# Changing a nanobody's interface with a DUF6547 protein

The target was a DUF6547 family protein from Verrucomicrobiota.

Target sequence: MSTPLQLYKKLLDGLVSIRTDVLGMWIRDRGWPELPENQKFNELLAQLTPEQREVVADIAAQARDGGIHDALVHLHDQICIDGLRLVQNGIELPVEPFDTQLYWDWTARCLGADWPDEQPQTTHLDGNSTRHEQMVDAVPKD

Starting nanobody, numbered sequentially along the chain: QVQLVESGGGLVQAEGSLRLSCLVSGDYISFNTVGWYRQAPGKQREFVARISRFGGTYYADSVRGRFTISKDNSKKTLYLQMGSLQPEDTAVYYCRLYAKRAYWGQGTQVTVSS

Computed backbone of the complex, before any changes:
């Protein structure tokens, strides 16, 4: 039987996994499936260099990640401010189990950070998300 | 430390306009979602608008079409242009940064008289 914390981790890692799809492969290599509604896309791709296709694939990936992030920001607000709760088979998922925000935990996992220690944090330490915090830490300190 | 400083609040008549600003320390505004919340006396804090790090905007239904959120990364400033203001918009408006933790400003009072 999964613990509430295990259900939380599984939810977010599942949302990380949906980022891996065939769209990038279509743009870089195969094109869209041969259907009438896709003809415009494949006609455009035929005009692009491999380097241009790589840029388009990166744009598409950023758009997908942005959509997921924005959805998690919205969901997090409903959970933390509006009292929404996620329940799986009678088990309520925890709210902010690492003293971090839902969208932050997802972003950290997307960047390859490990899940924090199973123990709740006793201070305001961050055991994950070094890349996201490193972007912030690149700003000169006053 | 993350600092958020709101300004631009005040007293305005119904149907009037106001522009709120929020100065965000460091480079946080370039890499994080930022937004606005408000809290009327005796009520829970409620979402107003946010702008994602990727540029997408989202608005509460009650303000859609009347308010416009924007930002200027070079000035490290988040804006809320409020139009067609109604007495129901009276509240303290808070800037919020969606980073590892939730960060809030001190708030700026907006009062809309009838």
């Amino acid at each position: 039987m999964s613990t509430p914390l295990q259900l939380y981790k599984k939810l977010l890692d599942g949302l990380v996994s949906i980022r891996t799809d065939v769209l990038g492969m279509w743009i870089r290599d195969r094109g869209w499936p041969e259907l009438p509604e896709n003809q415009k896309f494949n006609e455009l791709l035929a005009q692009l260099t491999p380097e241009q296709r790589e840029v388009v694939a990166d744009i598409a990936a950023q758009a997908r990640d942005g959509g997921i992030h924005d959805a998690l920001v919205h969901l997090h607000d409903q959970i933390c401010i509006d009292g929404l709760r996620l329940v799986q088979n009678g088990i309520e998922l925890p709210v902010e189990p690492f003293d971090t925000q839902l969208y932050w935990d997802w972003t950290a996992r997307c960047l390859g950070a490990d899940w924090p220690d199973e123990q709740p944090q006793t201070t305001h330490l961050d055991g994950n998300s070094t890349r996201h915090e490193q972007m912030v830490d690149a700003v000169p300190k006053d | 430390q993350v600092q958020l400083v709101e300004s631009g609040g005040g007293l305005v008549q119904a149907e009037g306009s106001l522009r709120l600003s929020c100065l965000v320390s460091g480079d946080y505004i370039s890499f994080n979602t930022v937004g606005w919340y408000r809290q009327a006396p005796g009520k829970q804090r409620e979402f107003v608008a946010r702008i994602s790090r990727f540029g997408g905007t989202y608005y509460a239904d009650s303000v859609r079409g009347r308010f416009t959120i924007s930002k200027d990364n070079s000035k490290k400033t988040l804006y809320l242009q409020m139009g067609s203001l109604q007495p129901e918009d009276t509240a303290v408006y808070y800037c919020r940064l969606y980073a590892k933790r939730a960060y809030w400003g001190q708030g700026t009072q907006v009062t809309v008289s009838s």

All structures and binding effects described here were predicted by computation, and none is an experimental measurement.

1. The first design changed F to N at position 31 in CDR1, where the phenylalanine lay against the target's M135. It ranked better and became the current lead. N31 had no lasting contact, but the binder repositioned and its framework W104 met the target's I81. The benefit may have come from that new fit.

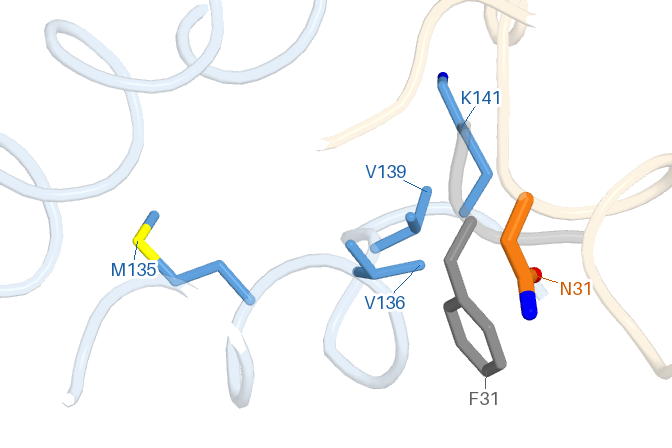
F to N at position 31 near target M135, V136, V139 and K141, with the old side chain gray, the new one orange and target residues blue. Throughout, dashed lines are the polar contacts of just the one model drawn; the description keeps to bonds found in a majority of the models.

2. Also in CDR1, Y to H at position 28 replaced a ring that rested on the target's V136. The ranking was essentially unchanged, and the lead stayed. Histidine lost that contact, suggesting it had contributed little.

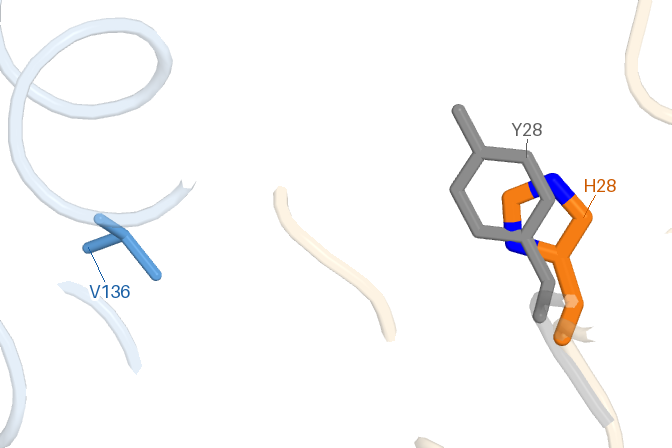
Y to H at position 28, with target V136.

3. Next came Y to F at position 98 in CDR3. The tyrosine sat against the target's V73, D77 and Y103 and hydrogen-bonded to D77. This design ranked about level with the lead and was not kept. Phenylalanine held V73 and Y103 but lost D77, and the binder's W104 left target I81. The binder's Y37 settled against D77, perhaps compensating.

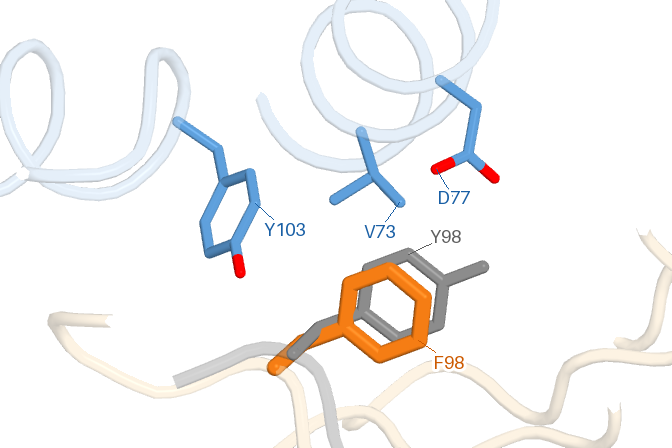
Y to F at position 98, with target V73, D77 and Y103.

4. Two CDR2 changes came together: R to L at position 53 and F to Y at position 54. Both old residues touched the target's H69, and F54 also covered G66. The result was expected to be a stronger binder, and both changes were carried forward. In the shifted pose, L53 had no steady partner, while Y54 preserved the ring's contacts. Neither change could be credited alone.

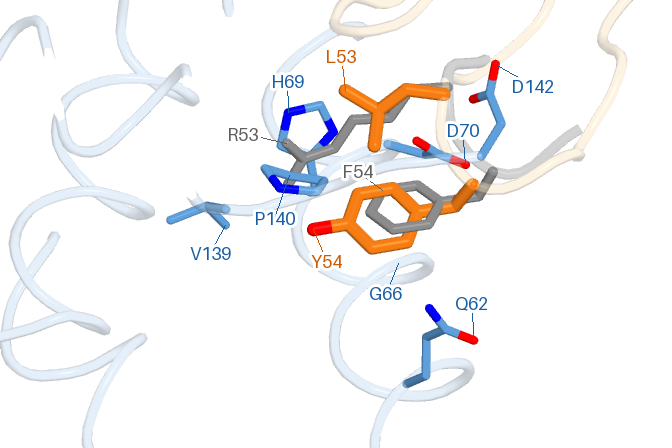
R to L at position 53 and F to Y at position 54, with target residues including G66, H69 and D70.

5. T to I at position 57 altered a CDR2 residue with no stable hold on the target. The design ranked better and took over as the current lead. The binder moved, but isoleucine found no steady partner either, so its contacts did not explain the gain.

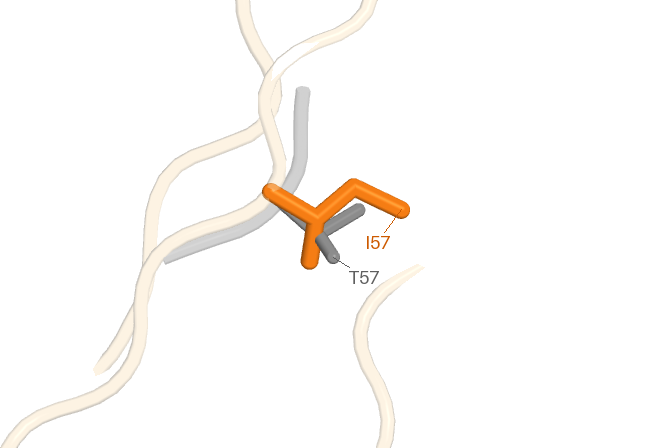
T to I at position 57, with the old binder overlaid on the new pose and no target residue close enough to draw.

6. This design paired S to W at position 52 with Y to E at position 98. The CDR2 serine hydrogen-bonded to the target's D70, while the tyrosine engaged V73, D77 and Y103. It ranked far worse, and no reliable binding arrangement emerged. Tryptophan may have crowded the serine's site, or glutamate may have been repelled by D77.

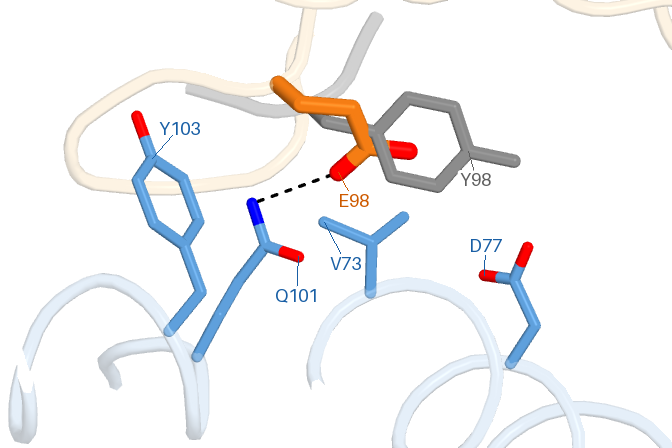
Y to E at position 98, with target V73, D77, Q101 and Y103.

7. Y to F at position 98 was tried on the current lead, again removing the hydroxyl bonded to target D77. This time a weaker binder was expected. The ring retained target V73 and Y103, but its D77 contacts vanished, as did the contact between binder W104 and target I81. No new contact appeared, which might explain the difference from design 3.

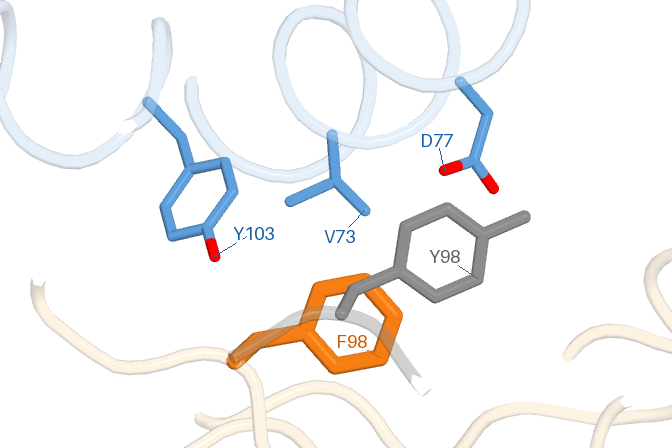
Y to F at position 98, beside target V73, D77 and Y103.

8. Y to V at position 54 exchanged the ring spanning the target's G66 and H69 for a small branched group. It ranked worse. Valine reached only G66. Glycine leaves a helix surface open, and a broad ring probably covered that patch and the nearby histidine more fully.

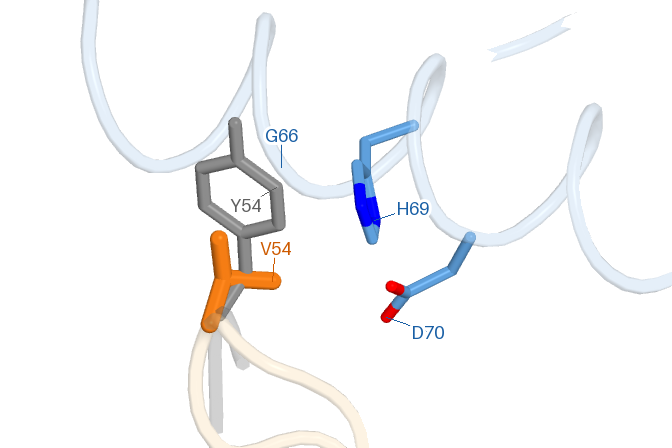
Y to V at position 54, with target G66, H69 and D70 and the old binder overlaid on the new pose.

9. In CDR3, K to D at position 100 reversed a charge. The lysine lay along the target's T100 and W104 and shared a backbone hydrogen bond with Q101. The design was expected to bind more weakly. Aspartate kept the bond and the W104 contact but lost T100, and binder R101 lost its salt bridge to target D99. A short, negative side chain probably suited this acidic loop poorly.

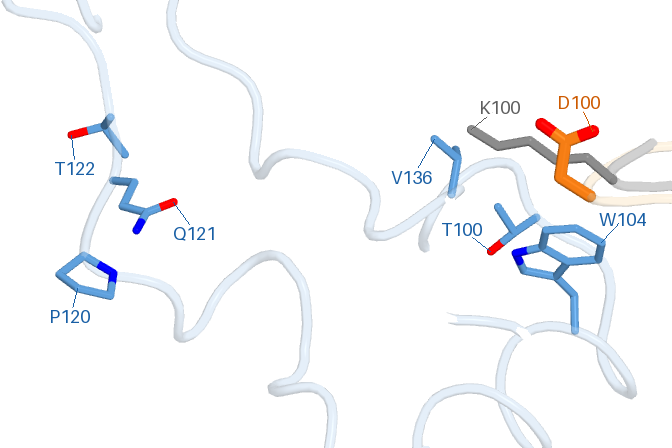
K to D at position 100, with target residues including T100 and W104.

10. A to D at position 102 changed a CDR3 alanine that only grazed the target's H76, Q101 and Y103. The ranking fell far below the lead's. Aspartate pressed against Q101 and hydrogen-bonded to Y103, but binder Y98 lost target D77, and binder A99 lost its backbone bond to Y103. Fitting a larger, charged group here apparently displaced more valuable interactions.

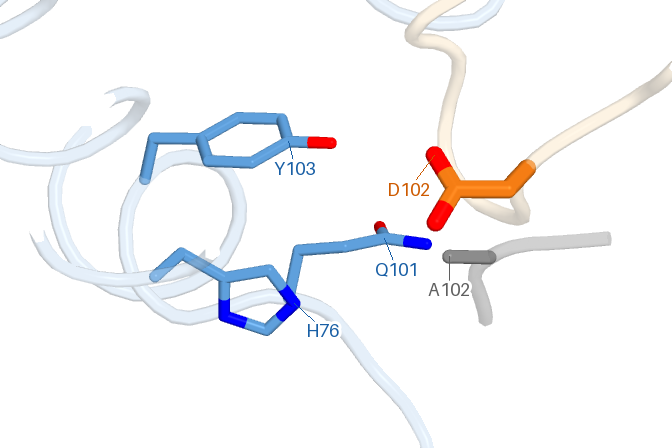
A to D at position 102, with target H76, Q101 and Y103.

11. Another CDR3 alanine, whose backbone bonded to the target's Y103, was changed from A to W at position 99. A much weaker binder was predicted. Tryptophan reached the target's W104, and new polar contacts formed elsewhere. However, the Y103 bond disappeared, binder Y98 lost target D77, and binder K100 left target T100. The bulky ring likely pushed the loop out of place.

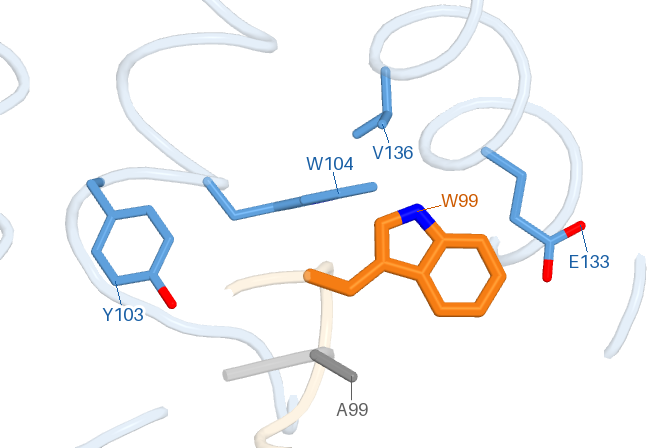
A to W at position 99, with target Y103, W104, E133 and V136.

12. R to D at position 50 replaced a CDR2 arginine that leaned on the target's V73 and formed a salt bridge with D77. This ranked far worse. Aspartate merely brushed V73 and H74, although binder F47 gained contact with H74. Losing the bridge and bringing a like charge toward D77 were the probable causes.

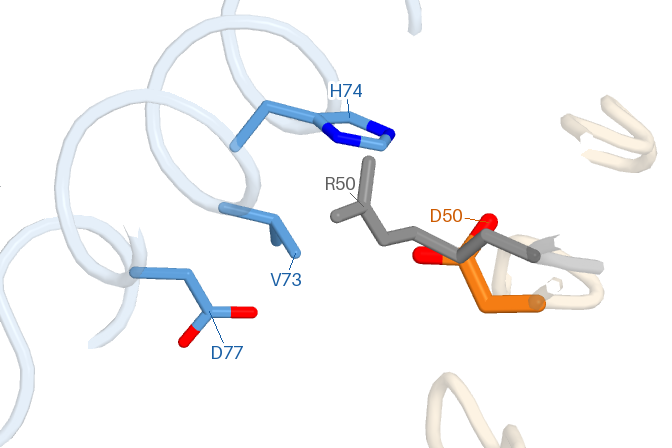
R to D at position 50, with target V73, H74 and D77.

13. In CDR1, D to S at position 27 changed a residue with no steady target contact in the lead. The design ranked worse. Serine also lacked a partner, while binder L53 met target H69 as the pose moved. These contacts left the decline unexplained.

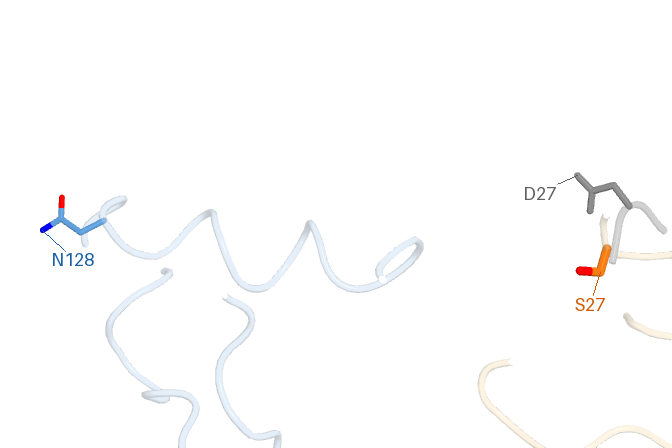
D to S at position 27, with target N128.

14. S to R at position 30 accompanied R to K at position 101. The CDR1 serine had no regular partner, and the CDR3 arginine formed a salt bridge with target D99. Expected binding was about the same, so the lead stayed. R30 made no lasting contact and K101 maintained the bridge, suggesting that either positive residue could serve there.

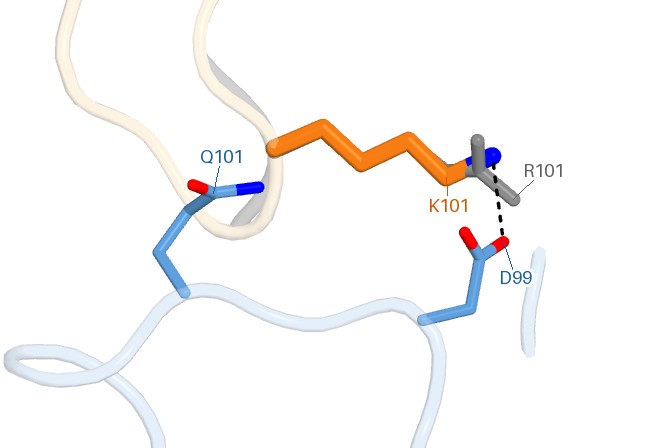
R to K at position 101, with target D99 and Q101 and the old binder overlaid on the new pose.

15. N to D at position 31 added a charge where asparagine had no consistent target contact. The design ranked much like the lead and was not adopted. Aspartate only skimmed the target's terminal K141 and D142, probably too lightly to matter.

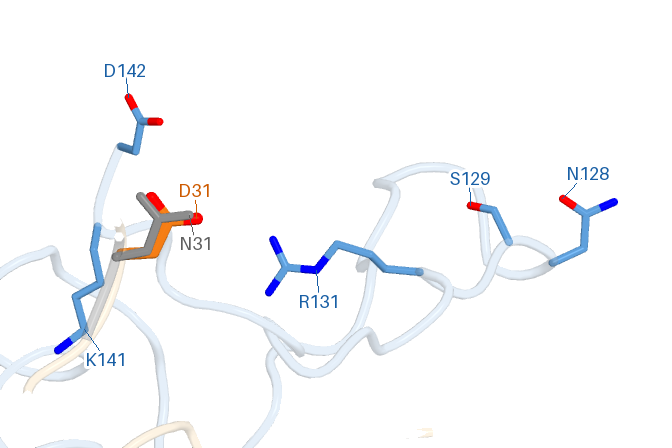
N to D at position 31, with target residues including K141 and D142.

16. R to G at position 50 was combined with K to R at position 100. The old arginine engaged target V73 and D77, and the lysine engaged T100, Q101 and W104. The pair ranked far worse, with no dependable pose. Given design 12, losing R50 was the likelier cause, though the changes were not tested separately.

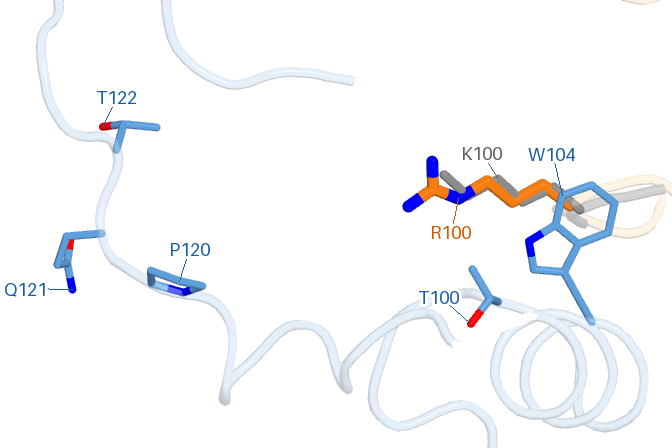
K to R at position 100, with target residues including T100 and W104.

17. D to T at position 27 came with Y to F at position 98. The aspartate had no steady partner, whereas the tyrosine touched target V73 and Y103 and bonded to D77. Predicted binding was weaker. T27 stayed unengaged, F98 lost D77, and binder W104 lost target I81, although binder R96 gained a bond to target Q101. Designs 7 and 13 suggested that either change could have contributed.

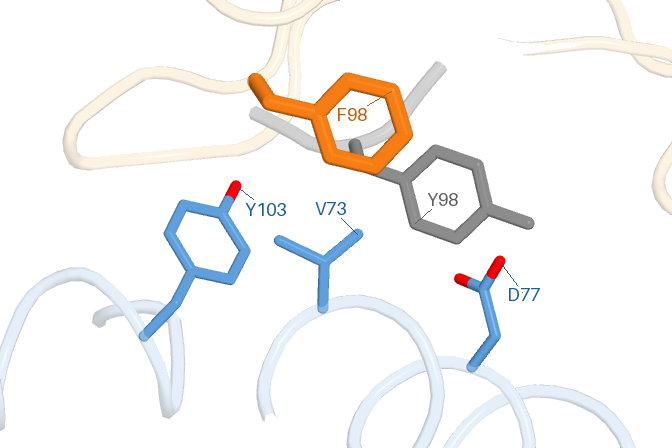
Y to F at position 98, near target V73, D77 and Y103.

18. N to L at position 31 was paired with Y to K at position 54. The asparagine had no firm contact, while the tyrosine covered target G66 and H69. This design ranked far worse. Leucine grazed target A138, lysine still reached G66 and H69, and CDR3 gained some contacts. A flexible, charged chain may have been a poor substitute for the ring, but the leucine's role could not be separated.

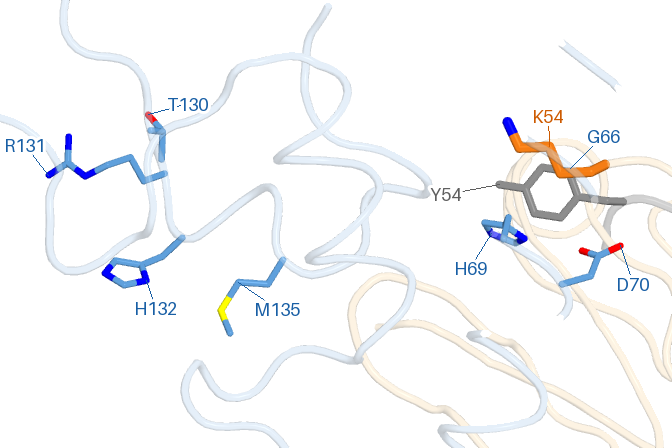
Y to K at position 54, with target residues including G66, H69 and D70.

Design 5 was the best overall. It ranked far better than the start and had a confidently predicted interface. It carried F to N at position 31, R to L at position 53, F to Y at position 54 and T to I at position 57.

Final sequence: QVQLVESGGGLVQAEGSLRLSCLVSGDYISNNTVGWYRQAPGKQREFVARISLYGGIYYADSVRGRFTISKDNSKKTLYLQMGSLQPEDTAVYYCRLYAKRAYWGQGTQVTVSS

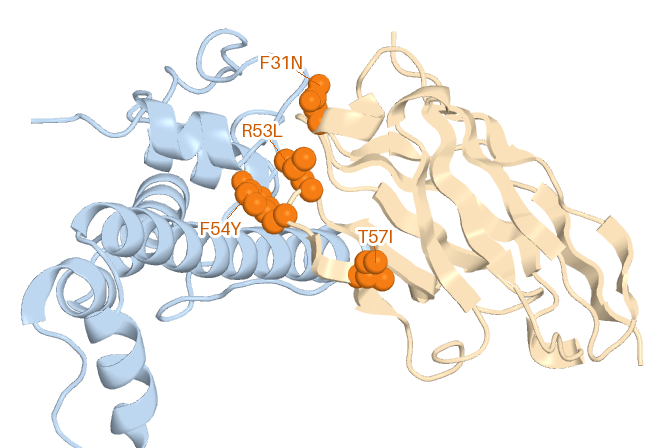
The final complex, with the target pale blue, the binder pale orange and side chains differing from the start as orange spheres.

For this target, the predictions favor positive charges and hydrogen-bonding groups around its D77, supplied by the binder's R50, R96, Y37 and Y98. Along the same target helix, they favor an aromatic ring at binder position 54 over G66 and H69. The modelled interface also uses binder S52 and Y58 to bond to target D70, and binder W104 to cover target I81.

In CDR3, the predictions favor small alanines at binder positions 99 and 102, a long lysine at 100 against target T100 and W104, and a positive residue at 101 facing target D99. Outside the main contacts, they favor N or D at binder position 31, isoleucine at 57 and aspartate at 27, for less evident reasons. They argue against acidic residues at binder positions 50, 100 and 102, bulk at 99, and new contacts that come at the expense of the bonds to target D77 and Y103.